The target is a DUF11 domain-containing protein from Streptomyces vietnamensis.

Target sequence: MRHRFSRGLPLGGILLAGALTLAPTVGAEAHHGPGNAAAPRLSLTKIADAASVDAGSAIGYTIVVTGQGPGTVIRAALTDPLPPGAGVQWQITPSYGGPGSCALTGPAGGQSLRCSFGNLRKGARAVVHVAGTTTAASCGTYRNTATATAANHPAEQASAETTVCPAQAARTVPDASATRAGHTE

Starting minibinder sequence: MKYSDKDLLKIKEKWAKDNGVDVKDLDMEVYYDKDGNGLAAIFKNDDSKELLGAVILKKYKKR

Modelled complex:
């Protein structure tokens, strides 16, 4: 039978359109006060490499932390407890080469990504990718949530999810001829 | 060895096709580590620069 998948789409955030925005007229920003320099922003985004994969294929997440300005984000850091699963082992790959450093900590089954980025000026980006190997035992949903922090910005979180062994069982529908014999496998 | 611009365009084109988007709407930046492996991060090609995906680039090590 034909089965066609469109790939899953990384639909993280459907933007809620609710209201248009009303500009808060930030009209305040028309002044020369120091206030516009005192509010740095930190952006954290995360996506999965794919919405789903077959068992045995790697899963992975790309995480981007950006200093948005107007000022400098001070001592930016990231913590990401990586989702465990049977047969799943995590690595930072490719190795992290951006500002500061990243490492994995913790034993198998409890690995966490920890990064210290230092100060992020407006426009500075830290990009890190983690990959998890999987096996036939790894079917399940792997939701991964990172938290970015800084000395002068509230914490931010971002999540993404990948399913190993999606419910595309149409390719392996239960054998109709075995229905009477019990099920199996 | 780093991927040529021609190879990177092919990777971006394939990603666009696989994801049902127009390649001109994508911006791709590649981040190489010291061992030559790369991460091609794919952003929306507009002012938002929204992260849309990534492709892992294994580098052939030839000595």
């Amino acid at each position: 039978m034909r089965h066609r998948f469109s790939r899953g789409l990384p639909l993280g955030g459907i933007l809620l359109a609710g209201a248009l925005t009303l500009a808060p007229t930030v009209g305040a920003e028309a002044h020369h006060g120091p206030g516009n320099a005192a509010a740095p922003r930190l952006s954290l985004t995360k996506i999965a490499d794919a919405a789903s994969v077959d068992a045995g294929s790697a899963i992975g997440y790309t995480i981007v932390v950006t200093g948005q300005g107007p000022g400098t984000v001070i001592r930016a850091a990231l913590t990401d407890p990586l989702p465990p699963g049977a047969g799943v082992q995590w690595q930072i790959t490719p190795s992290y080469g951006g500002p500061g450093s990243c490492a994995l900590t913790g034993p198998a089954g409890g690995q966490s990504l920890r990064c210290s980025f230092g100060n992020l000026r407006k426009g500075a980006r830290a990009v890190v990718h983690v990959a998890g190997t999987t096996t036939a035992a790894s079917c399940g949903t792997y939701r991964n949530t990172a938290t970015a922090t800084a000395a002068n910005h509230p914490a931010e979180q971002a999540s993404a999810e990948t399913t190993v062994c999606p419910a595309q069982a149409a390719r392996t529908v239960p054998d109709a001829s075995a229905t009477r014999a019990g099920h199996t496998e | 060895m780093k991927y040529s611009d021609k190879d990177l365009l092919k990777i971006k084109e394939k990603w666009a096709k696989d994801n049902g988007v127009d390649v001109k709407d994508l911006d791709m930046e590649v981040y190489y580590d010291k061992d030559g492996n790369g991460l091609a991060a794919i952003f929306k090609n507009d002012d938002s620069k929204e992260l849309l995906g990534a492709v892992i680039l294994k580098k052939y090590k030839k000595r």

All structures and binding effects here are computed predictions, not measurements.

Problem: Binder Leu51, in a loop, rests against target Ile47, Thr62 and Val64. What does Leu51Arg do?

Solution: The predicted effect is strongly negative, and no reliable binding pose emerges. This largely nonpolar patch probably cannot accommodate arginine's charge.

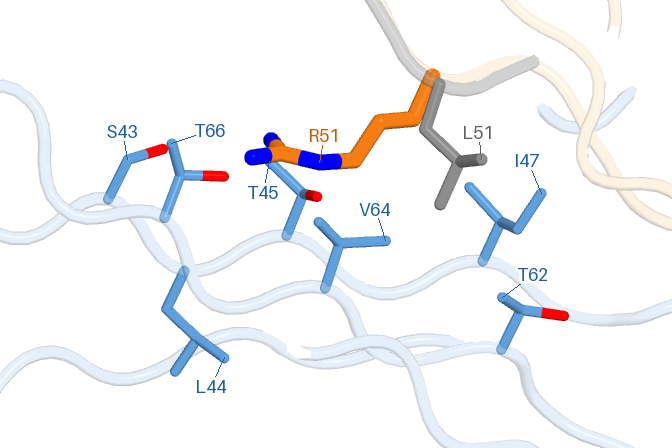
Leu51Arg is overlaid on the earlier pose near target Ile47, Thr62 and Val64, with the old side chain gray, the new one orange and target residues blue. Throughout, dashed lines are the polar contacts of just the one model drawn; a bond that most other predictions lack is treated as absent in the text.

Problem: Binder Asp18, in the first helix, has no consistent target contact. On the strands, Glu29 forms a salt bridge with target Arg125, and Leu39 touches target Pro94 and His129. How does Asp18Arg/Glu29Ala/Leu39His fare?

Solution: The modelled interaction gets much weaker, leaving the binder's placement uncertain. Losing the charge pair or making position 39 more polar could each contribute.

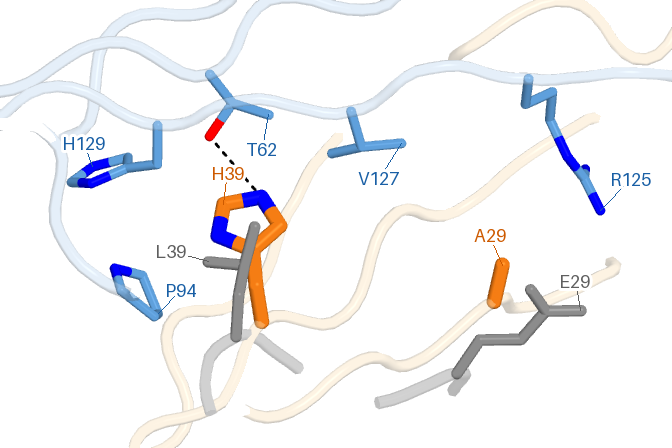
Leu39His and Glu29Ala are shown with target Pro94, Arg125 and His129.

Problem: Besides Leu39, the binder's strands carry Leu52, which grazes target Ile47, and Ile56, which lies against target His129. What follows from Leu39Asn/Leu52Glu/Ile56Lys?

Solution: This candidate is expected to hurt badly and yields no trustworthy pose. Three hydrophobic side chains become polar or charged, plausibly spoiling the packing, though their individual effects are unknown.

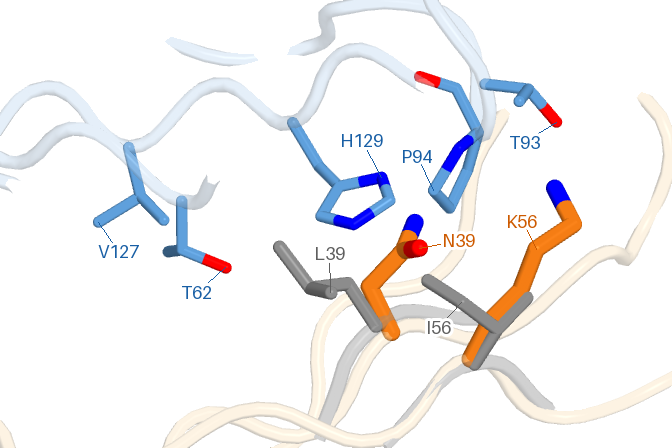
Leu39Asn and Ile56Lys are overlaid on the earlier pose near target Pro94 and His129.

Problem: Binder Leu52 only brushes target Ile47. What happens with Leu52Phe?

Solution: The predicted effect is neutral, so the starting design remains the current lead. Phenylalanine also just skims target Ile47, suggesting that extra bulk here finds little to grip.

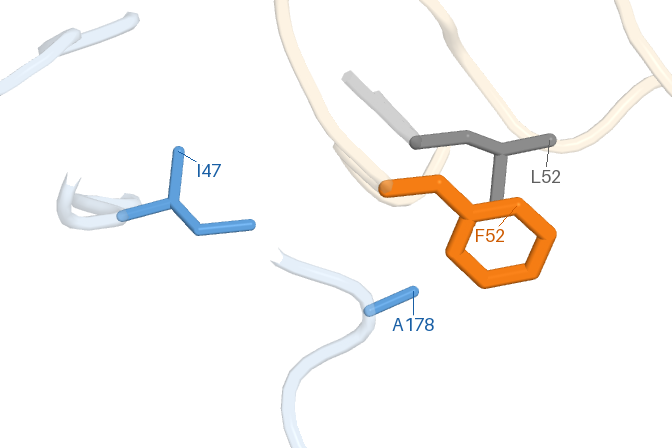
Leu52Phe is shown with target Ile47 and Ala178.

Problem: Binder Asp33, on the first strand, sits against target Pro94 and Ser95 and hydrogen-bonds to the Ser95 backbone. Binder Phe43 leans on target Arg125, which the binder's loop residue Lys49 grazes. What does Asp33Asn/Phe43Pro/Lys49Arg do?

Solution: The modelled interaction weakens sharply, with no dependable pose. Proline removes an aromatic contact and may disrupt the binder's second strand, while asparagine may alter the hydrogen bond. The candidate cannot separate these possibilities.

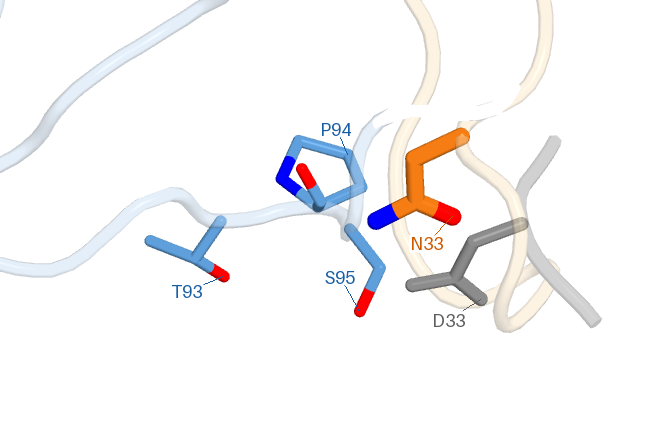
Asp33Asn is overlaid on the earlier pose beside target Thr93, Pro94 and Ser95.

Problem: Binder Tyr31, on the first strand, covers target Val127. What is the effect of Tyr31Ala?

Solution: The predicted effect is heavily negative, and the binder can no longer be placed with confidence. A methyl group probably cannot replace the broad surface that the ring offers the valine.

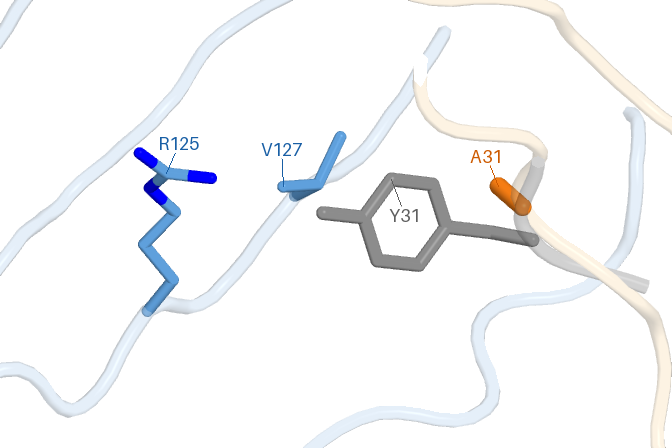
Tyr31Ala is overlaid on the earlier pose near target Arg125 and Val127.

Problem: Binder Gly20 lies in a loop without lasting target contact. How does Gly20Tyr fare?

Solution: It is expected to make little difference and is not kept. The pose shifts, but the tyrosine finds no regular partner on the target.

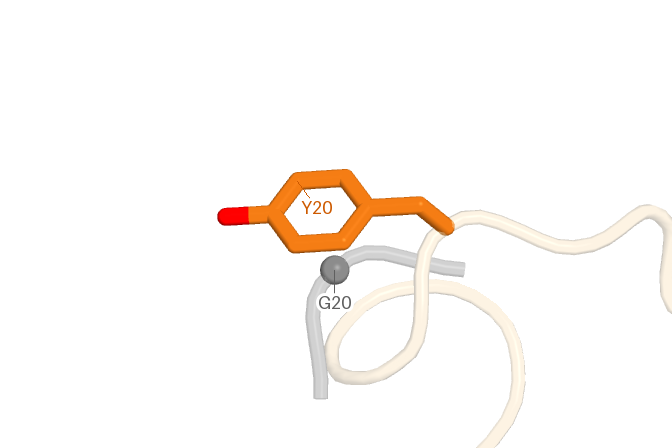
Gly20Tyr is shown with no target residue close enough to draw.

Problem: Binder Ile56, on the third strand, meets target His129. What does Ile56Leu do?

Solution: The modelled interaction gets stronger, and this candidate becomes the current lead. Leucine touches the same histidine, so the contacts alone do not explain the gain. Branching farther from the backbone may let it fit the ring better.

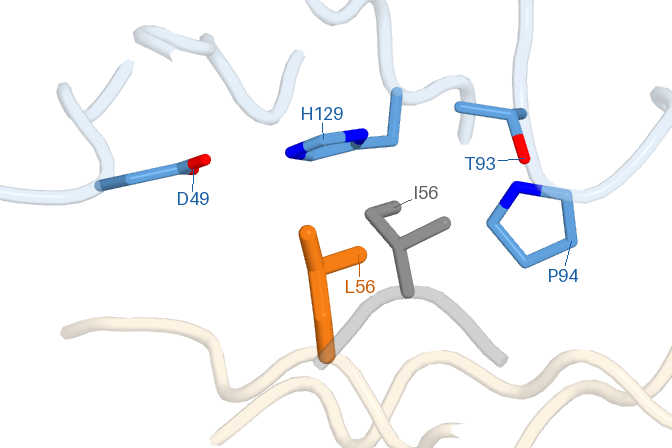
Ile56Leu is shown with target Asp49, Thr93, Pro94 and His129.

Problem: In the current lead, Glu29 pairs with target Arg125, Tyr31 covers target Val127, and Leu52 brushes target Ile47. What follows from Glu29Asn/Tyr31Trp/Leu52Ile?

Solution: The predicted effect is negative. Binder Asn29 only grazes target Arg125, and Trp31 leaves target Val127 for target Pro94, Ser95, Tyr96 and Gly97. Binder Ile52 stays marginal. The tryptophan's new contacts apparently do not make up for the lost salt bridge and valine contact.

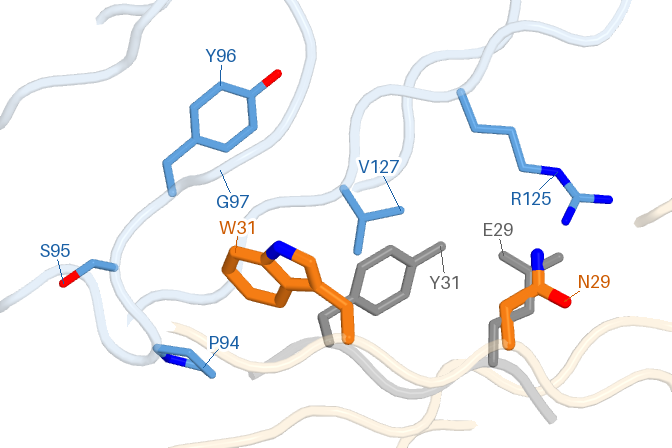
Tyr31Trp and Glu29Asn are shown with target Pro94 through Gly97, Arg125 and Val127.

Problem: Binder Leu51 now touches target Thr45 as well as Ile47, Thr62 and Val64. What happens with Leu51Phe?

Solution: The change is expected to help and joins Ile56Leu in the current lead. Phenylalanine keeps the same partners, although binder Phe43 loses a contact with target Val64. The larger ring probably covers these methyl-bearing side chains more fully.

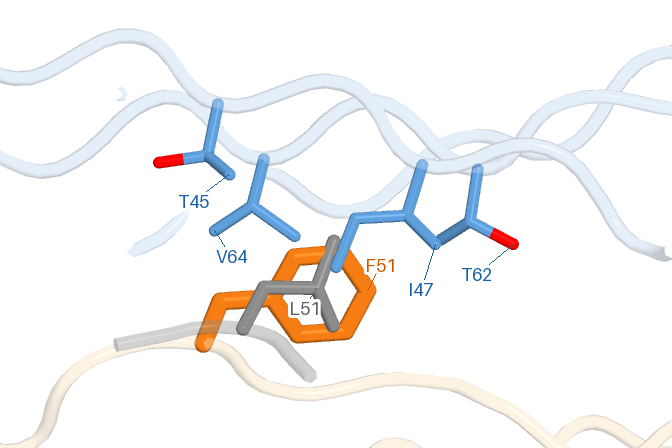
Leu51Phe is shown with target Thr45, Ile47, Thr62 and Val64.

Problem: Binder Asp33 contacts target Pro94 and hydrogen-bonds to the backbone of target Ser95. What does Asp33Ser do?

Solution: The modelled interaction gets far weaker, and no convincing pose remains. This single change shows that the position matters. Serine is shorter and uncharged, so it probably cannot hold the target loop as aspartate does.

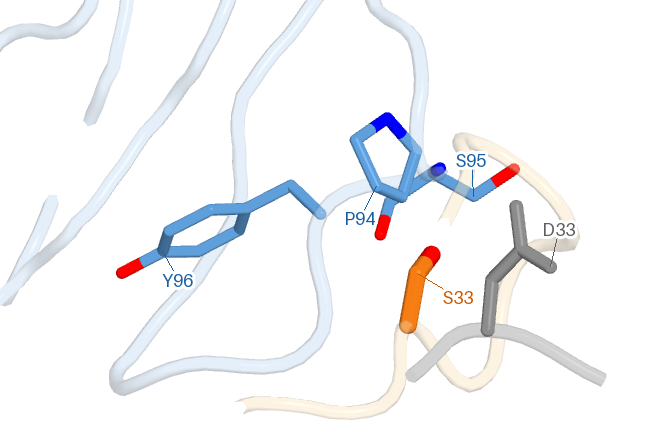
Asp33Ser is overlaid on the earlier pose near target Pro94, Ser95 and Tyr96.

Problem: Binder Asp47 sits in a loop with no persistent target contact. What is the effect of Asp47Glu?

Solution: The predicted interaction is essentially unchanged, and the current lead stands. Despite a shift in pose, glutamate keeps the same charge and likewise gains no stable partner.

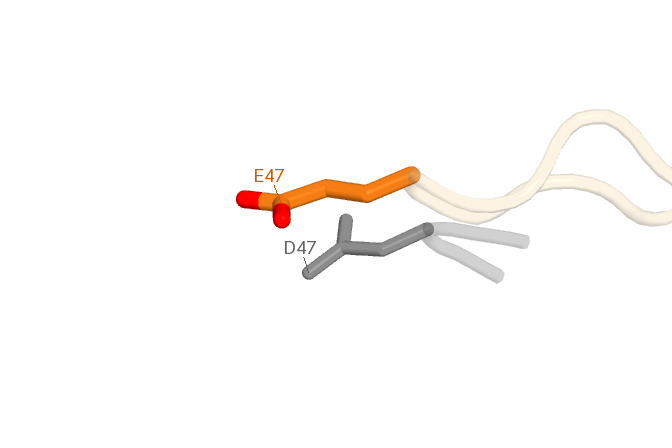
Asp47Glu is shown with no target residue within drawing range.

Problem: Among the binder's loop residues, Asp47 and Lys58 make no regular target contact, while Lys49 grazes target Arg125. How does Asp47Glu/Lys49Glu/Lys58Pro fare?

Solution: The predicted effect is positive, and all three changes enter the current lead. The pose shifts and binder Glu49 forms a salt bridge with target Arg125, while Glu47 and Pro58 still lack steady contacts. Turning repulsion into attraction is a plausible reason. Asp47Glu alone is neutral, but the contributions of Lys49Glu and Lys58Pro are not isolated.

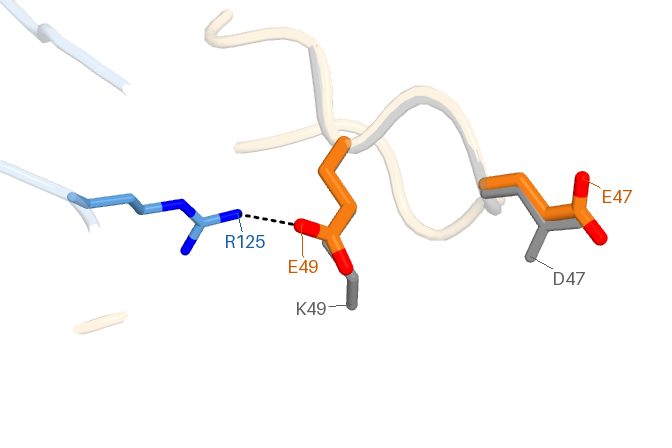
Lys49Glu and Asp47Glu are shown with target Arg125.

Problem: Binder Asp33 holds target Pro94 and Ser95, Glu49 pairs with target Arg125, and Leu56 meets target His129. What follows from Asp33Glu/Glu49Asp/Leu56Phe?

Solution: The combination is expected to hurt severely and gives no credible pose. Both acids keep their charge but alter their reach, and phenylalanine may crowd the histidine. Any of these could upset the fit.

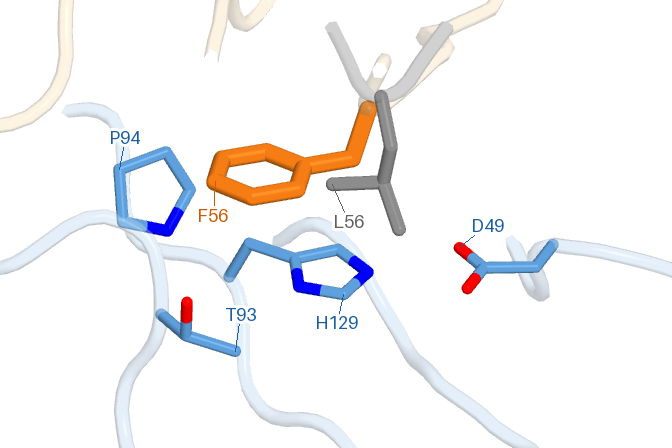
Leu56Phe is overlaid on the earlier pose near target Asp49, Thr93, Pro94 and His129.

Problem: Binder Phe51 spans target Thr45, Ile47, Thr62 and Val64. What does Phe51Leu do in the current lead?

Solution: The modelled interaction gets weaker, so phenylalanine stays. The pose shifts and the leucine misses target Thr62, while binder Glu29 gains a salt bridge with target Arg2. The result agrees with the earlier suggestion that a ring covers this patch better.

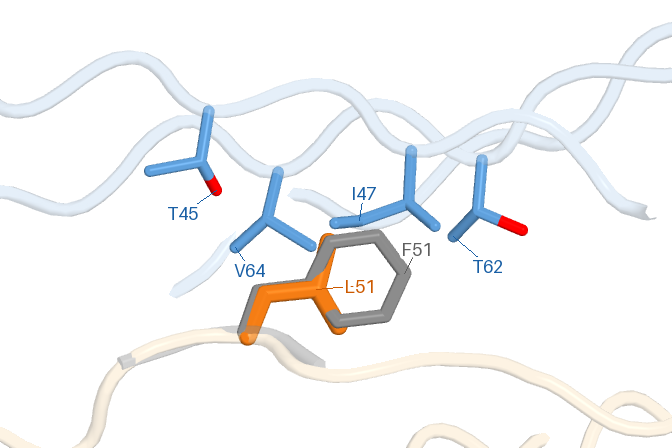
Phe51Leu is shown near target Thr45, Ile47, Thr62 and Val64, with the old binder overlaid on the new pose.

Problem: Binder Asp33 bonds to the target's Ser95 backbone, while binder Gly38 and Leu52 lightly touch target Pro94 and Ile47, respectively. What happens with Asp33Val/Gly38Glu/Leu52Lys?

Solution: The predicted effect is strongly negative, and the binder adopts a different pose. Its Val33 skims target Ser43, Thr45 and Thr66, its Glu38 skims target Thr66 and Gln68, and its Lys52 has no consistent contact. Valine's side chain cannot hydrogen-bond, which may release the target loop, though the other changes could also contribute.

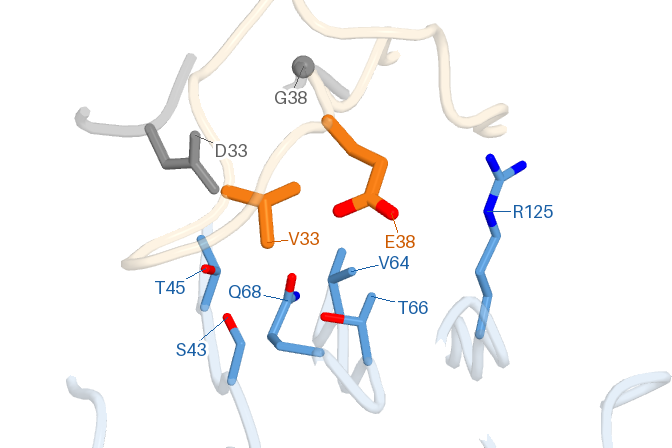
Asp33Val and Gly38Glu are shown near target Ser43, Thr45, Thr66 and Gln68, with the old binder overlaid on the new pose.

The best design overall carries Asp47Glu/Lys49Glu/Leu51Phe/Ile56Leu/Lys58Pro. Its interface is modelled with confidence, and its predicted interaction is much stronger than that of the starting design.

Final sequence: MKYSDKDLLKIKEKWAKDNGVDVKDLDMEVYYDKDGNGLAAIFKNDESEEFLGAVLLPKYKKR

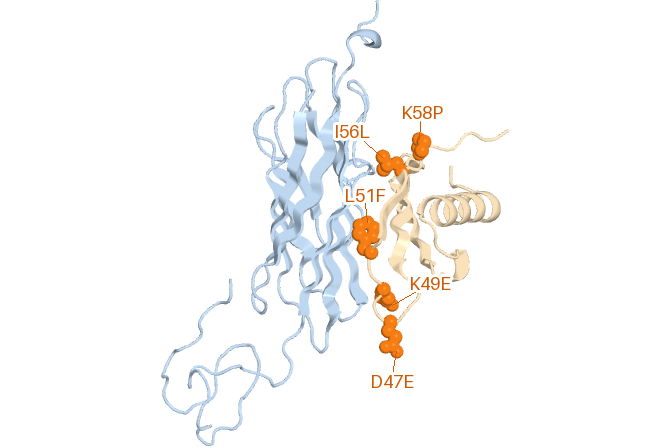
The final complex shows the target in pale blue and the binder in pale orange, with side chains that differ from the start as orange spheres.

The predictions favor a binder that lays hydrophobic side chains across the target's strands and places acids at specific neighboring sites. At binder position 51, phenylalanine suits the patch of target Thr45, Ile47, Thr62 and Val64 better than leucine, and far better than arginine. Binder Tyr31 should keep its ring over target Val127, and leucine is preferred to isoleucine at binder position 56, against target His129. Binder Asn37 and Leu39 on target Pro94, and Ala54 on target Thr62, add contacts whose individual value is untested.

Aspartate is favored at binder position 33, beside the target's Ser95 backbone. Every candidate replacing it fares much worse, although only serine is tried alone. Target Arg125 appears best served by binder Glu29 and Glu49, with Phe43 alongside, but that evidence comes from combined changes.

The predictions argue against putting charge on the hydrophobic contacts, shrinking binder Tyr31 or replacing binder Asp33. Larger side chains at binder positions 20, 47 and 52, away from the interface or at its edge, bring no predicted gain on their own.